Engineer: The target is a STAS/SEC14 domain-containing protein from Pontibacter.

Target sequence: MELYSTSSLEVKYDEGQGILFMACFRKAGTEEFIAGFLQALQYAEEHQVKRWLLDLRGIGSLNDQEESWLHTHLFPRIMMNLGTGNYVAMVLSEKCYQVLLKEAGKFGLQSYNSFIILNNFCEVGEALHWLQQTAVPRAS

Starting minibinder sequence: SREAQFDELARRAERIPNPEFRSRILDFVEDVREQYRRALAEGEAGAEVSIRRPILMLDALIEALSRQ

The two are predicted to dock like this:
């Protein structure tokens, strides 16, 4: 289900997997970037969505301003409104992933606490697999 | 120093009004401190990079939760 779309980015919710997808195709202005995440956040708050996939391969990775906004505005709101057990998979371009791995080592690929568990990948399939492992489907 | 920075983050977190959030943020500070110490054994530059994002998150979380 498409929640927000521009020429630079797209936000969708996959009801079957319970995952919010945000794909960045090209660099957007700061306001457009923020608007996309706020649409995703509003949906997550209303439907208790706790699994996120950020596909950044089209832009490589987030820049410093975008990353700062996530950590100073988005993640605190997730903590306050969605509580614990939130999972964020970030899919970087191969080049940006290798730079991150080289600069920060394997410990820098993950960041986690009881509220938000974040992991970096360079392939969407691996990110999806990881997010699916964090789900506990309820059979009725 | 980084150890002093972690101590300051912890001191700020102690003032979070909600005891459940306060406890979890203090645990988060300790997780980042341990991440830094483990990474430091393999190189100072890599250790510094490894904590940059967690520190930004901690700073913002402590500020936001201190207003509760």
């Amino acid at each position: 289900m498409e929640l927000y779309s521009t020429s630079s980015l797209e936000v969708k919710y996959d009801e079957g997997q319970g995952i919010l997808f945000m794909a960045c195709f090209r660099k957007a202005g700061t306001e457009e970037f923020i608007a996309g995440f706020l649409q995703a956040l509003q949906y997550a708050e209303e439907h208790q969505v706790k699994r996120w996939l950020l596909d950044l391969r089209g832009i490589g990775s987030l820049n410093d301003q975008e990353e700062s906004w996530l950590h100073t505005h988005l993640f605190p709101r997730i903590m306050m409104n969605l509580g614990t057990g939130n999972y964020v998979a970030m899919v970087l371009s191969e080049k940006c992933y290798q730079v991150l791995l080289k600069e920060a080592g394997k410990f820098g690929l993950q960041s986690y606490n009881s509220f938000i568990i974040l992991n970096n990948f360079c392939e969407v399939g691996e990110a999806l697999h990881w997010l699916q492992q964090t789900a506990v489907p309820r059979a009725s | 120093s980084r150890e002093a920075q972690f101590d300051e983050l912890a001191r700020r977190a102690e003032r979070i009004p909600n005891p459940e959030f306060r406890s979890r943020i203090l645990d988060f500070v300790e997780d980042v401190r341990e991440q830094y110490r483990r990474a430091l054994a393999e190189g100072e530059a890599g250790a510094e990079v490894s904590i940059r994002r967690p520190i930004l998150m901690l700073d913002a979380l402590i500020e936001a939760l201190s207003r509760q």

Analyst: All structures and binding effects here are computational predictions, not experimental measurements.

Engineer: What happens with R24L in the binder's second helix and P54R in its third?

Analyst: Predicted affinity is about the same. One arginine is removed and another replaces a proline, but the binder has no reliable placement on the target before or after. The starting sequence remains the working design.

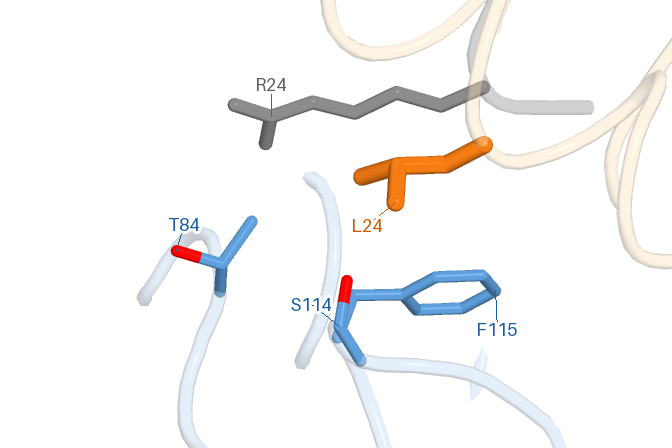
Binder mutation R24L, with the old side chain in gray, the new one in orange, and target Thr84, Ser114 and Phe115 in blue. These views use one predicted model apiece and draw its polar contacts as dashes; the text goes by what most predictions agree on, which may be fewer bonds.

Engineer: And F28Y, in the second helix?

Analyst: The predicted effect is roughly neutral. The ring gains a hydroxyl, but the binder's position stays uncertain, leaving no contacts to interpret. The mutation is dropped.

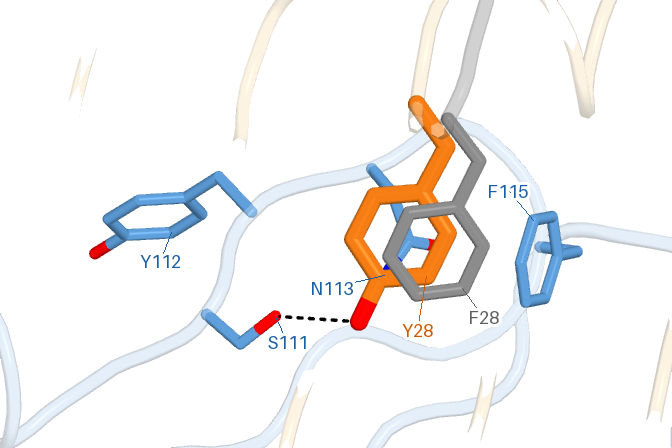
Binder mutation F28Y with target Ser111, Tyr112, Asn113 and Phe115.

Engineer: What about Q35E in the second helix with R53L in the third?

Analyst: That design comes out about level in the prediction. Both mutations make the binder more negative, without producing a clear binding mode. Neither is kept.

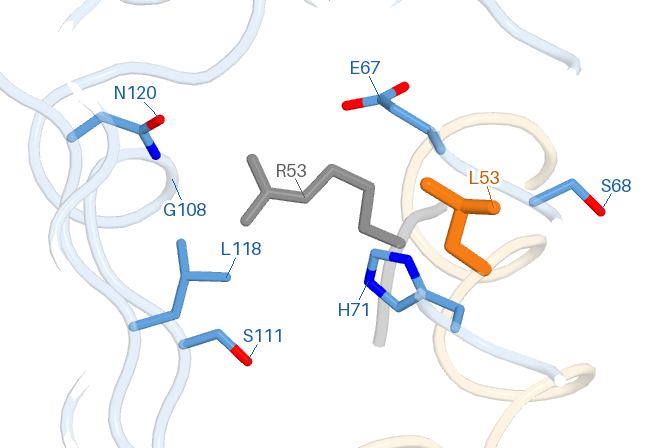
Binder mutation R53L with target residues including Glu67, Ser68 and His71.

Engineer: How does G46N, in a loop, fare with P54Y?

Analyst: Predicted binding is essentially unchanged. Replacing glycine and proline alters backbone freedom, yet the complex remains poorly defined, and the working design stands.

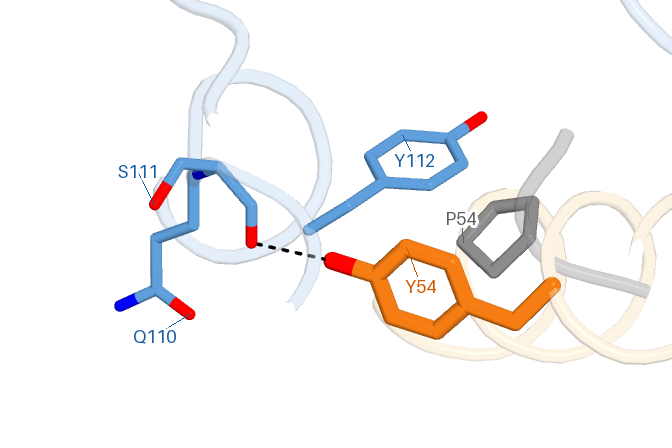
Binder mutation P54Y with target Gln110, Ser111 and Tyr112.

Engineer: And F28T with E42Q, both in the second helix?

Analyst: Predicted affinity hardly moves. Removing a ring and a negative charge leaves the placement unresolved, so both are set aside.

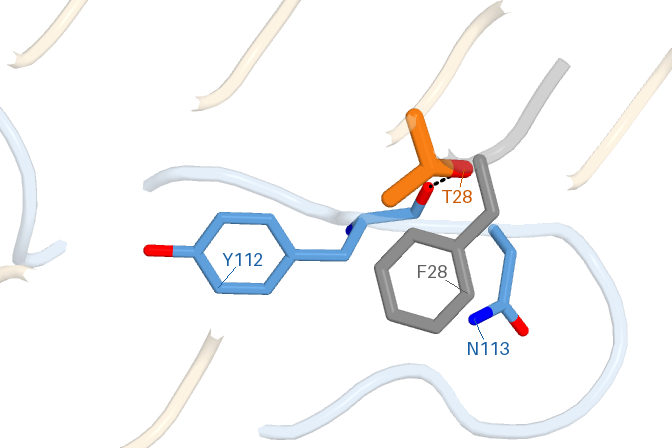
Binder mutation F28T with target Tyr112 and Asn113.

Engineer: What if R24L is paired with L65A, in the third helix?

Analyst: The pair is predicted to improve binding and gives the new working design. The binder now has a defined position, with its Leu24 against target Thr84 and Phe115 and its Ala65 against target Met80. Leucine plausibly suits that largely nonpolar patch better than charged arginine. However, R24L brings no gain alongside P54R, and neither mutation appears alone, so the credit belongs to the pair.

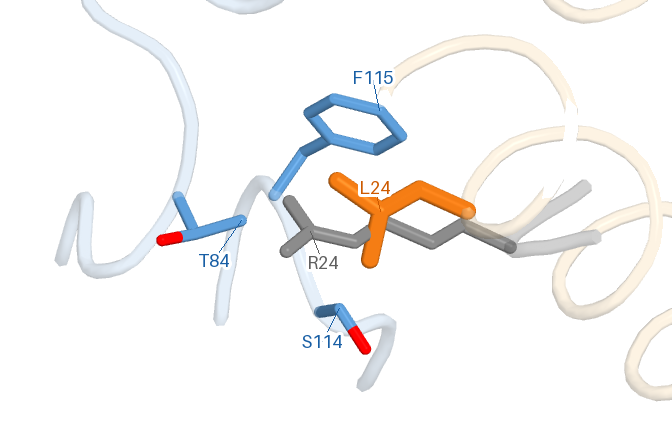
Binder mutation R24L with target Thr84, Ser114 and Phe115.

Engineer: What does A65N do from there?

Analyst: Predicted affinity falls. Binder Asn65 only grazes target Met80, where alanine sits snugly. Binder Gln68 also loses Met80 and binder Ile25 loses target Phe115, although binder Leu61 gains target Pro76. A polar amide probably fits poorly beside the methionine. Alanine stays.

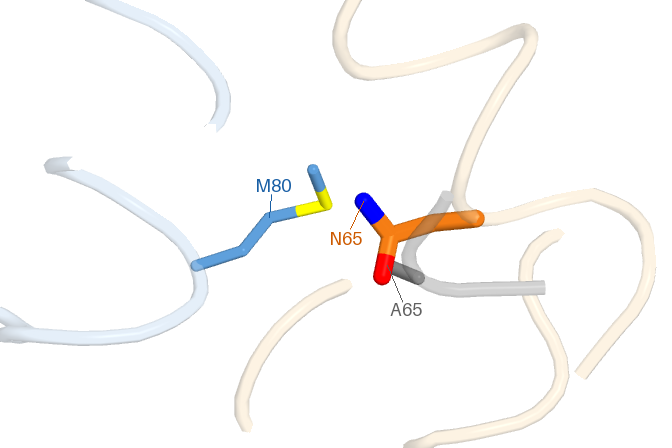
Binder mutation A65N with target Met80.

Engineer: How about R53E and M57A, both in the third helix?

Analyst: The design is a far poorer predicted binder and has no dependable placement. In the working design, binder Arg53 forms salt bridges with target Asp64 and Glu67 and lies against His71, while binder Met57 meets target His71, Phe75 and Met79. Glutamate may repel the acids, and alanine may leave a cavity, but their shares cannot be separated. Both are discarded.

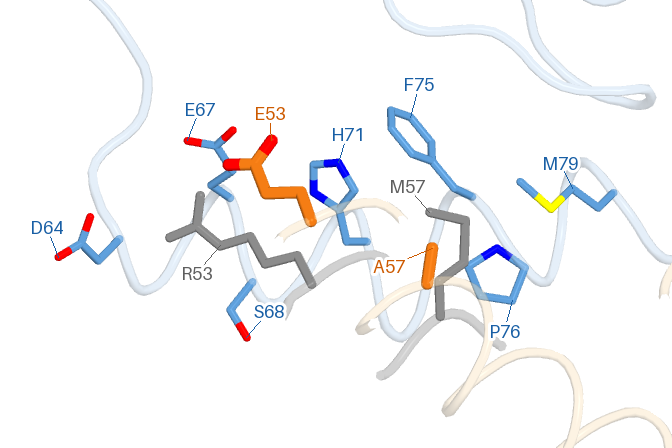
Binder mutations R53E and M57A with target residues including Asp64, Glu67, His71, Phe75 and Met79.

Engineer: And D31Y, in the second helix?

Analyst: It comes out behind in the prediction. Binder Asp31 only brushes target Asn113, whereas tyrosine rests against target Tyr112. Elsewhere, binder Ala60 loses target Pro76. Accommodating the bulky ring may shift the binder unfavorably, so the new contact need not be a net gain. Aspartate is retained.

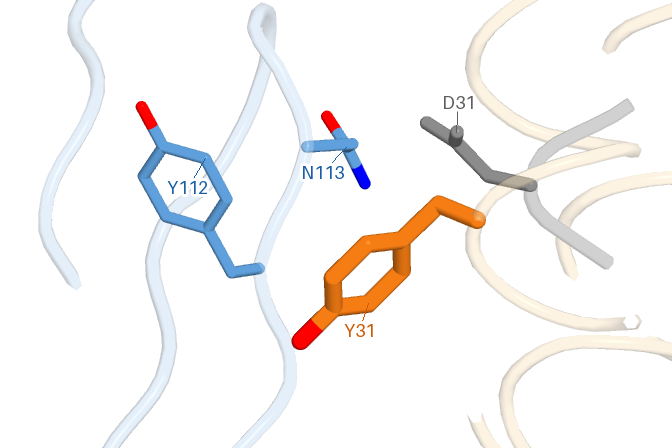
Binder mutation D31Y with target Tyr112 and Asn113.

Engineer: What about R53Y with A60W, along the third helix?

Analyst: Together they are predicted to impair binding. Binder Tyr53 still meets target Glu67 and His71 but forms no salt bridges, and binder Trp60 reaches the same target residues as alanine, Thr72 and Pro76. The added bulk may fit badly, though the contacts do not single out a cause. Neither is kept.

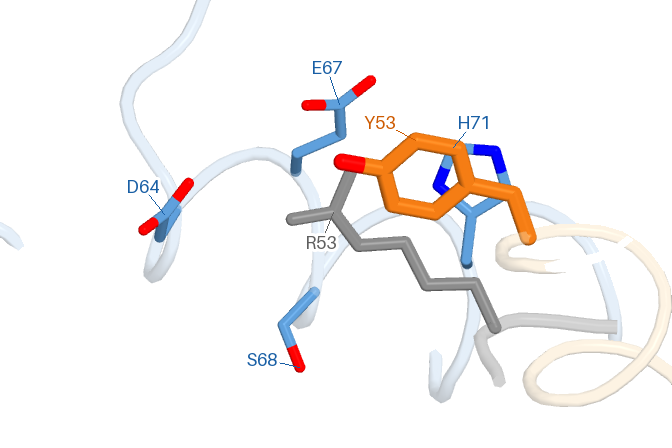
Binder mutation R53Y with target Asp64, Glu67, Ser68 and His71.

Engineer: And L24F with L61M, one on each of those helices?

Analyst: Predicted affinity falls sharply, and the binder's position becomes uncertain. Binder Leu24 ordinarily sits against target Thr84 and Phe115, and binder Leu61 against target Met79 and Met80. Both replacements are still hydrophobic, which suggests that shape matters at one or both sites. The leucines stay.

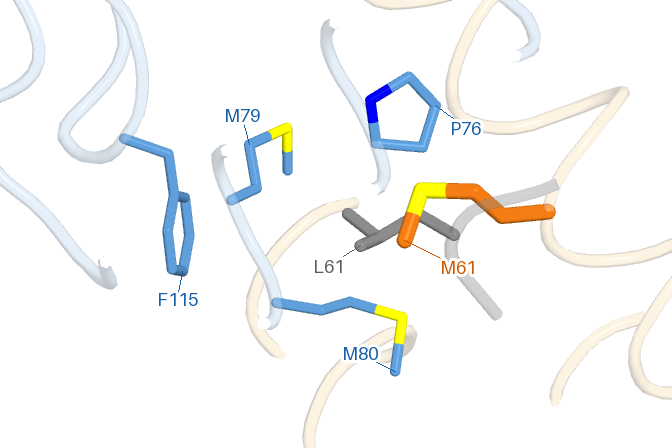
Binder mutation L61M with target Pro76, Met79, Met80 and Phe115.

Engineer: How does F28Y do in the present working design?

Analyst: It comes out about even in the prediction. Binder Phe28 contacts target Met79 and Asn113, while tyrosine keeps only Asn113. The site seems to tolerate either ring, and phenylalanine remains.

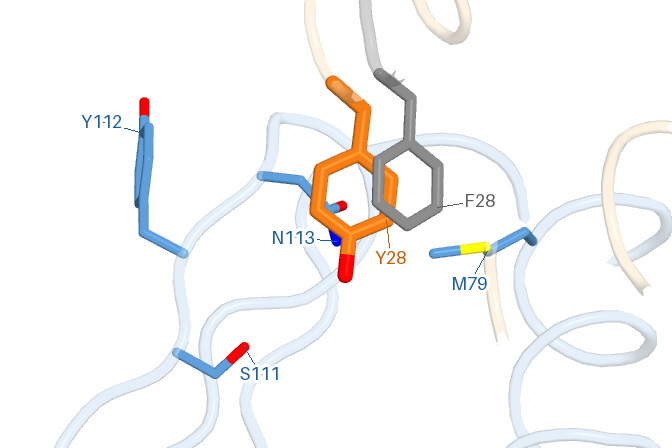
Binder mutation F28Y with target Met79, Ser111, Tyr112 and Asn113.

Engineer: What about D31N with R53K?

Analyst: The predicted effect is about neutral. Binder Asn31 skims target Tyr112 and Asn113. Binder Lys53 stays against target Glu67 and His71 without arginine's salt bridges, and binder Ala60 loses target Pro76. Those bridges may therefore be dispensable, at least in this pairing, which preserves the positive charge. The working design is unchanged.

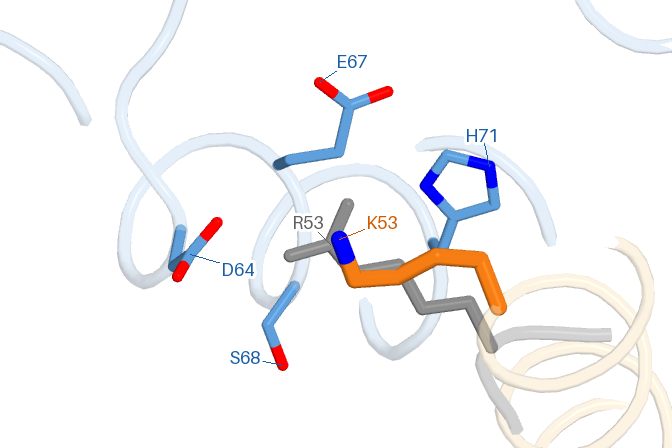
Binder mutation R53K with target Asp64, Glu67, Ser68 and His71.

Engineer: And E44D in the loop with L56V in the third helix?

Analyst: This design is a better predicted binder, and both mutations carry forward. Binder Glu44 has no steady contact, but Asp44 lightly touches the target from Ala104 to Phe107. Binder Val56 only brushes target His71 and Thr72, where leucine presses on Thr72. Binder Gln35 gains target Phe107, while binder Ala60 loses target Pro76. The shorter side chains may let the binder settle toward Phe107, though neither can be credited alone.

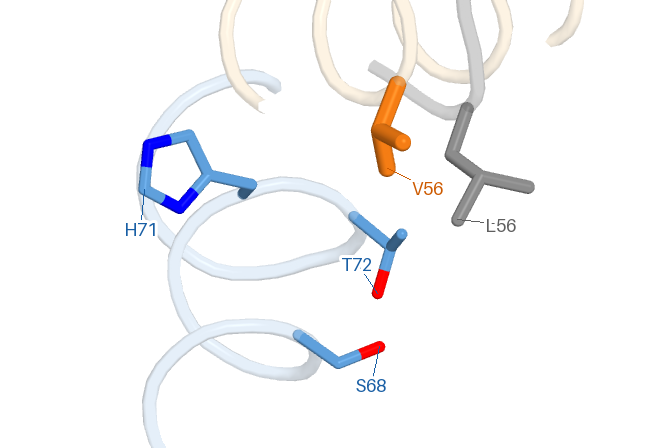
Binder mutation L56V with target Ser68, His71 and Thr72.

Engineer: What does M57V do, one position along?

Analyst: Predicted affinity rises. Binder Val57 keeps methionine's contacts with target His71, Phe75 and Met79 and adds Pro76. Binder Asp44 now rests on target Phe107, which binder Gln35 loses, and binder Val56 closes on target His71. A compact, branched side chain probably seats more closely against this target helix. It joins the working design.

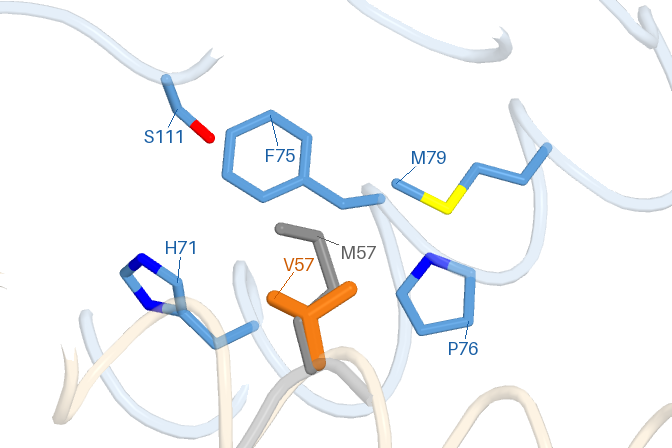
Binder mutation M57V with target residues including His71, Phe75, Pro76 and Met79.

Engineer: And F28Q?

Analyst: The predicted effect is strongly negative. Binder Phe28 lies against target Met79 and Asn113, and with glutamine the binder can no longer be placed reliably. Since tyrosine is tolerated, the aromatic ring is probably what matters. The earlier neutral result with F28T and E42Q comes from a design with no defined interface to lose. Phenylalanine stays.

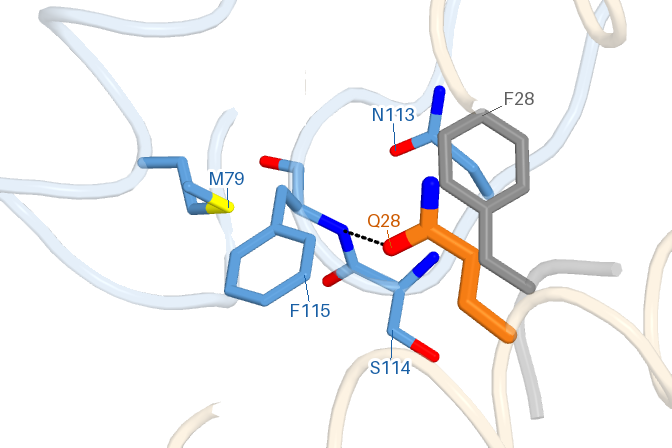
Binder mutation F28Q with target Met79, Asn113, Ser114 and Phe115.

Engineer: What about I25T, in the second helix?

Analyst: It comes out ahead in the prediction and is kept. Binder Thr25 has only a glancing contact with target Phe115, less than isoleucine has. However, binder Leu24 gains a backbone hydrogen bond with target Ser114, and binder Asp31 now rests on target Asn113 and hydrogen-bonds to the Ser114 backbone. The smaller side chain may let the helix approach this target loop.

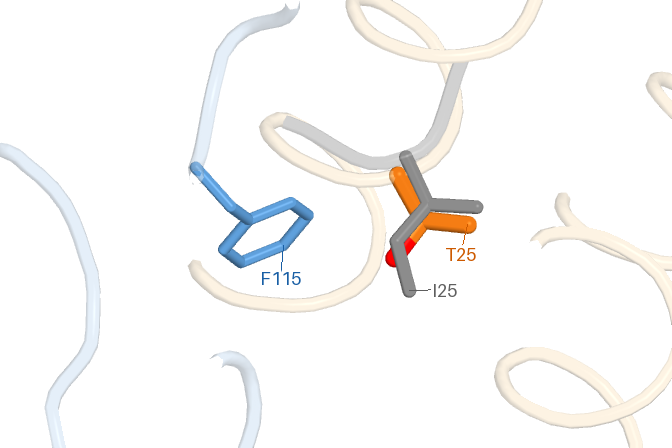
Binder mutation I25T with target Phe115.

Engineer: Which design is best overall?

Analyst: The one carrying R24L, I25T, E44D, L56V, M57V and L65A. It is a far better predicted binder than the start, with a confidently modelled interface.

Final sequence: SREAQFDELARRAERIPNPEFRSLTLDFVEDVREQYRRALAEGDAGAEVSIRRPIVVLDALIEAASRQ

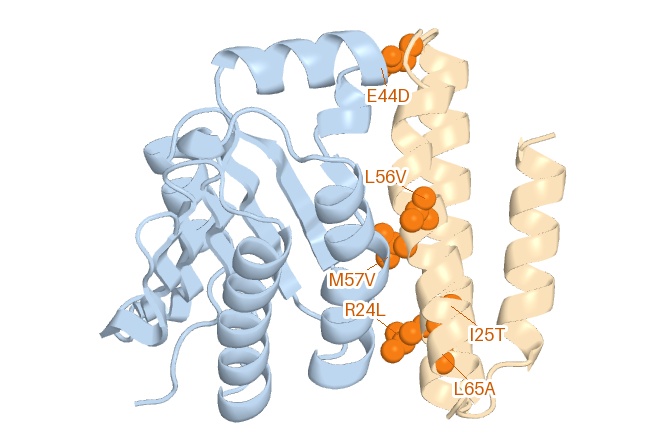
The whole final complex, with the target in pale blue, the binder in pale orange, and side chains that differ from the start as orange spheres.

Engineer: So what does this target want from a binder?

Analyst: The predictions favor a closely fitted hydrophobic center. Binder Phe21, Leu24, Phe28 and Leu61 together cover the patch around target Met79, Met80 and Phe115, while binder Val57 meets target His71, Phe75, Pro76 and Met79. On the binder, they favor an aromatic ring at 28, compact valine at 57, threonine over isoleucine at 25 and alanine over asparagine at 65. Support for leucine at 24 and 61, aspartate at 44 and valine at 56 comes only from paired mutations.

Around that center, the modelled interface uses polar partners. Binder Asp31 bonds to the backbone of target Ser114, and binder Gln35, Glu42 and Asp44 engage target Lys106 and Phe107. Binder Arg53 pairs with target Glu67, though lysine appears tolerable.

The predictions disfavor a polar amide at binder position 28 or 65 and a bulky ring at 31. They also argue against three combinations: large aromatics at 53 and 60, an acid at 53 with alanine at 57, and phenylalanine at 24 with methionine at 61.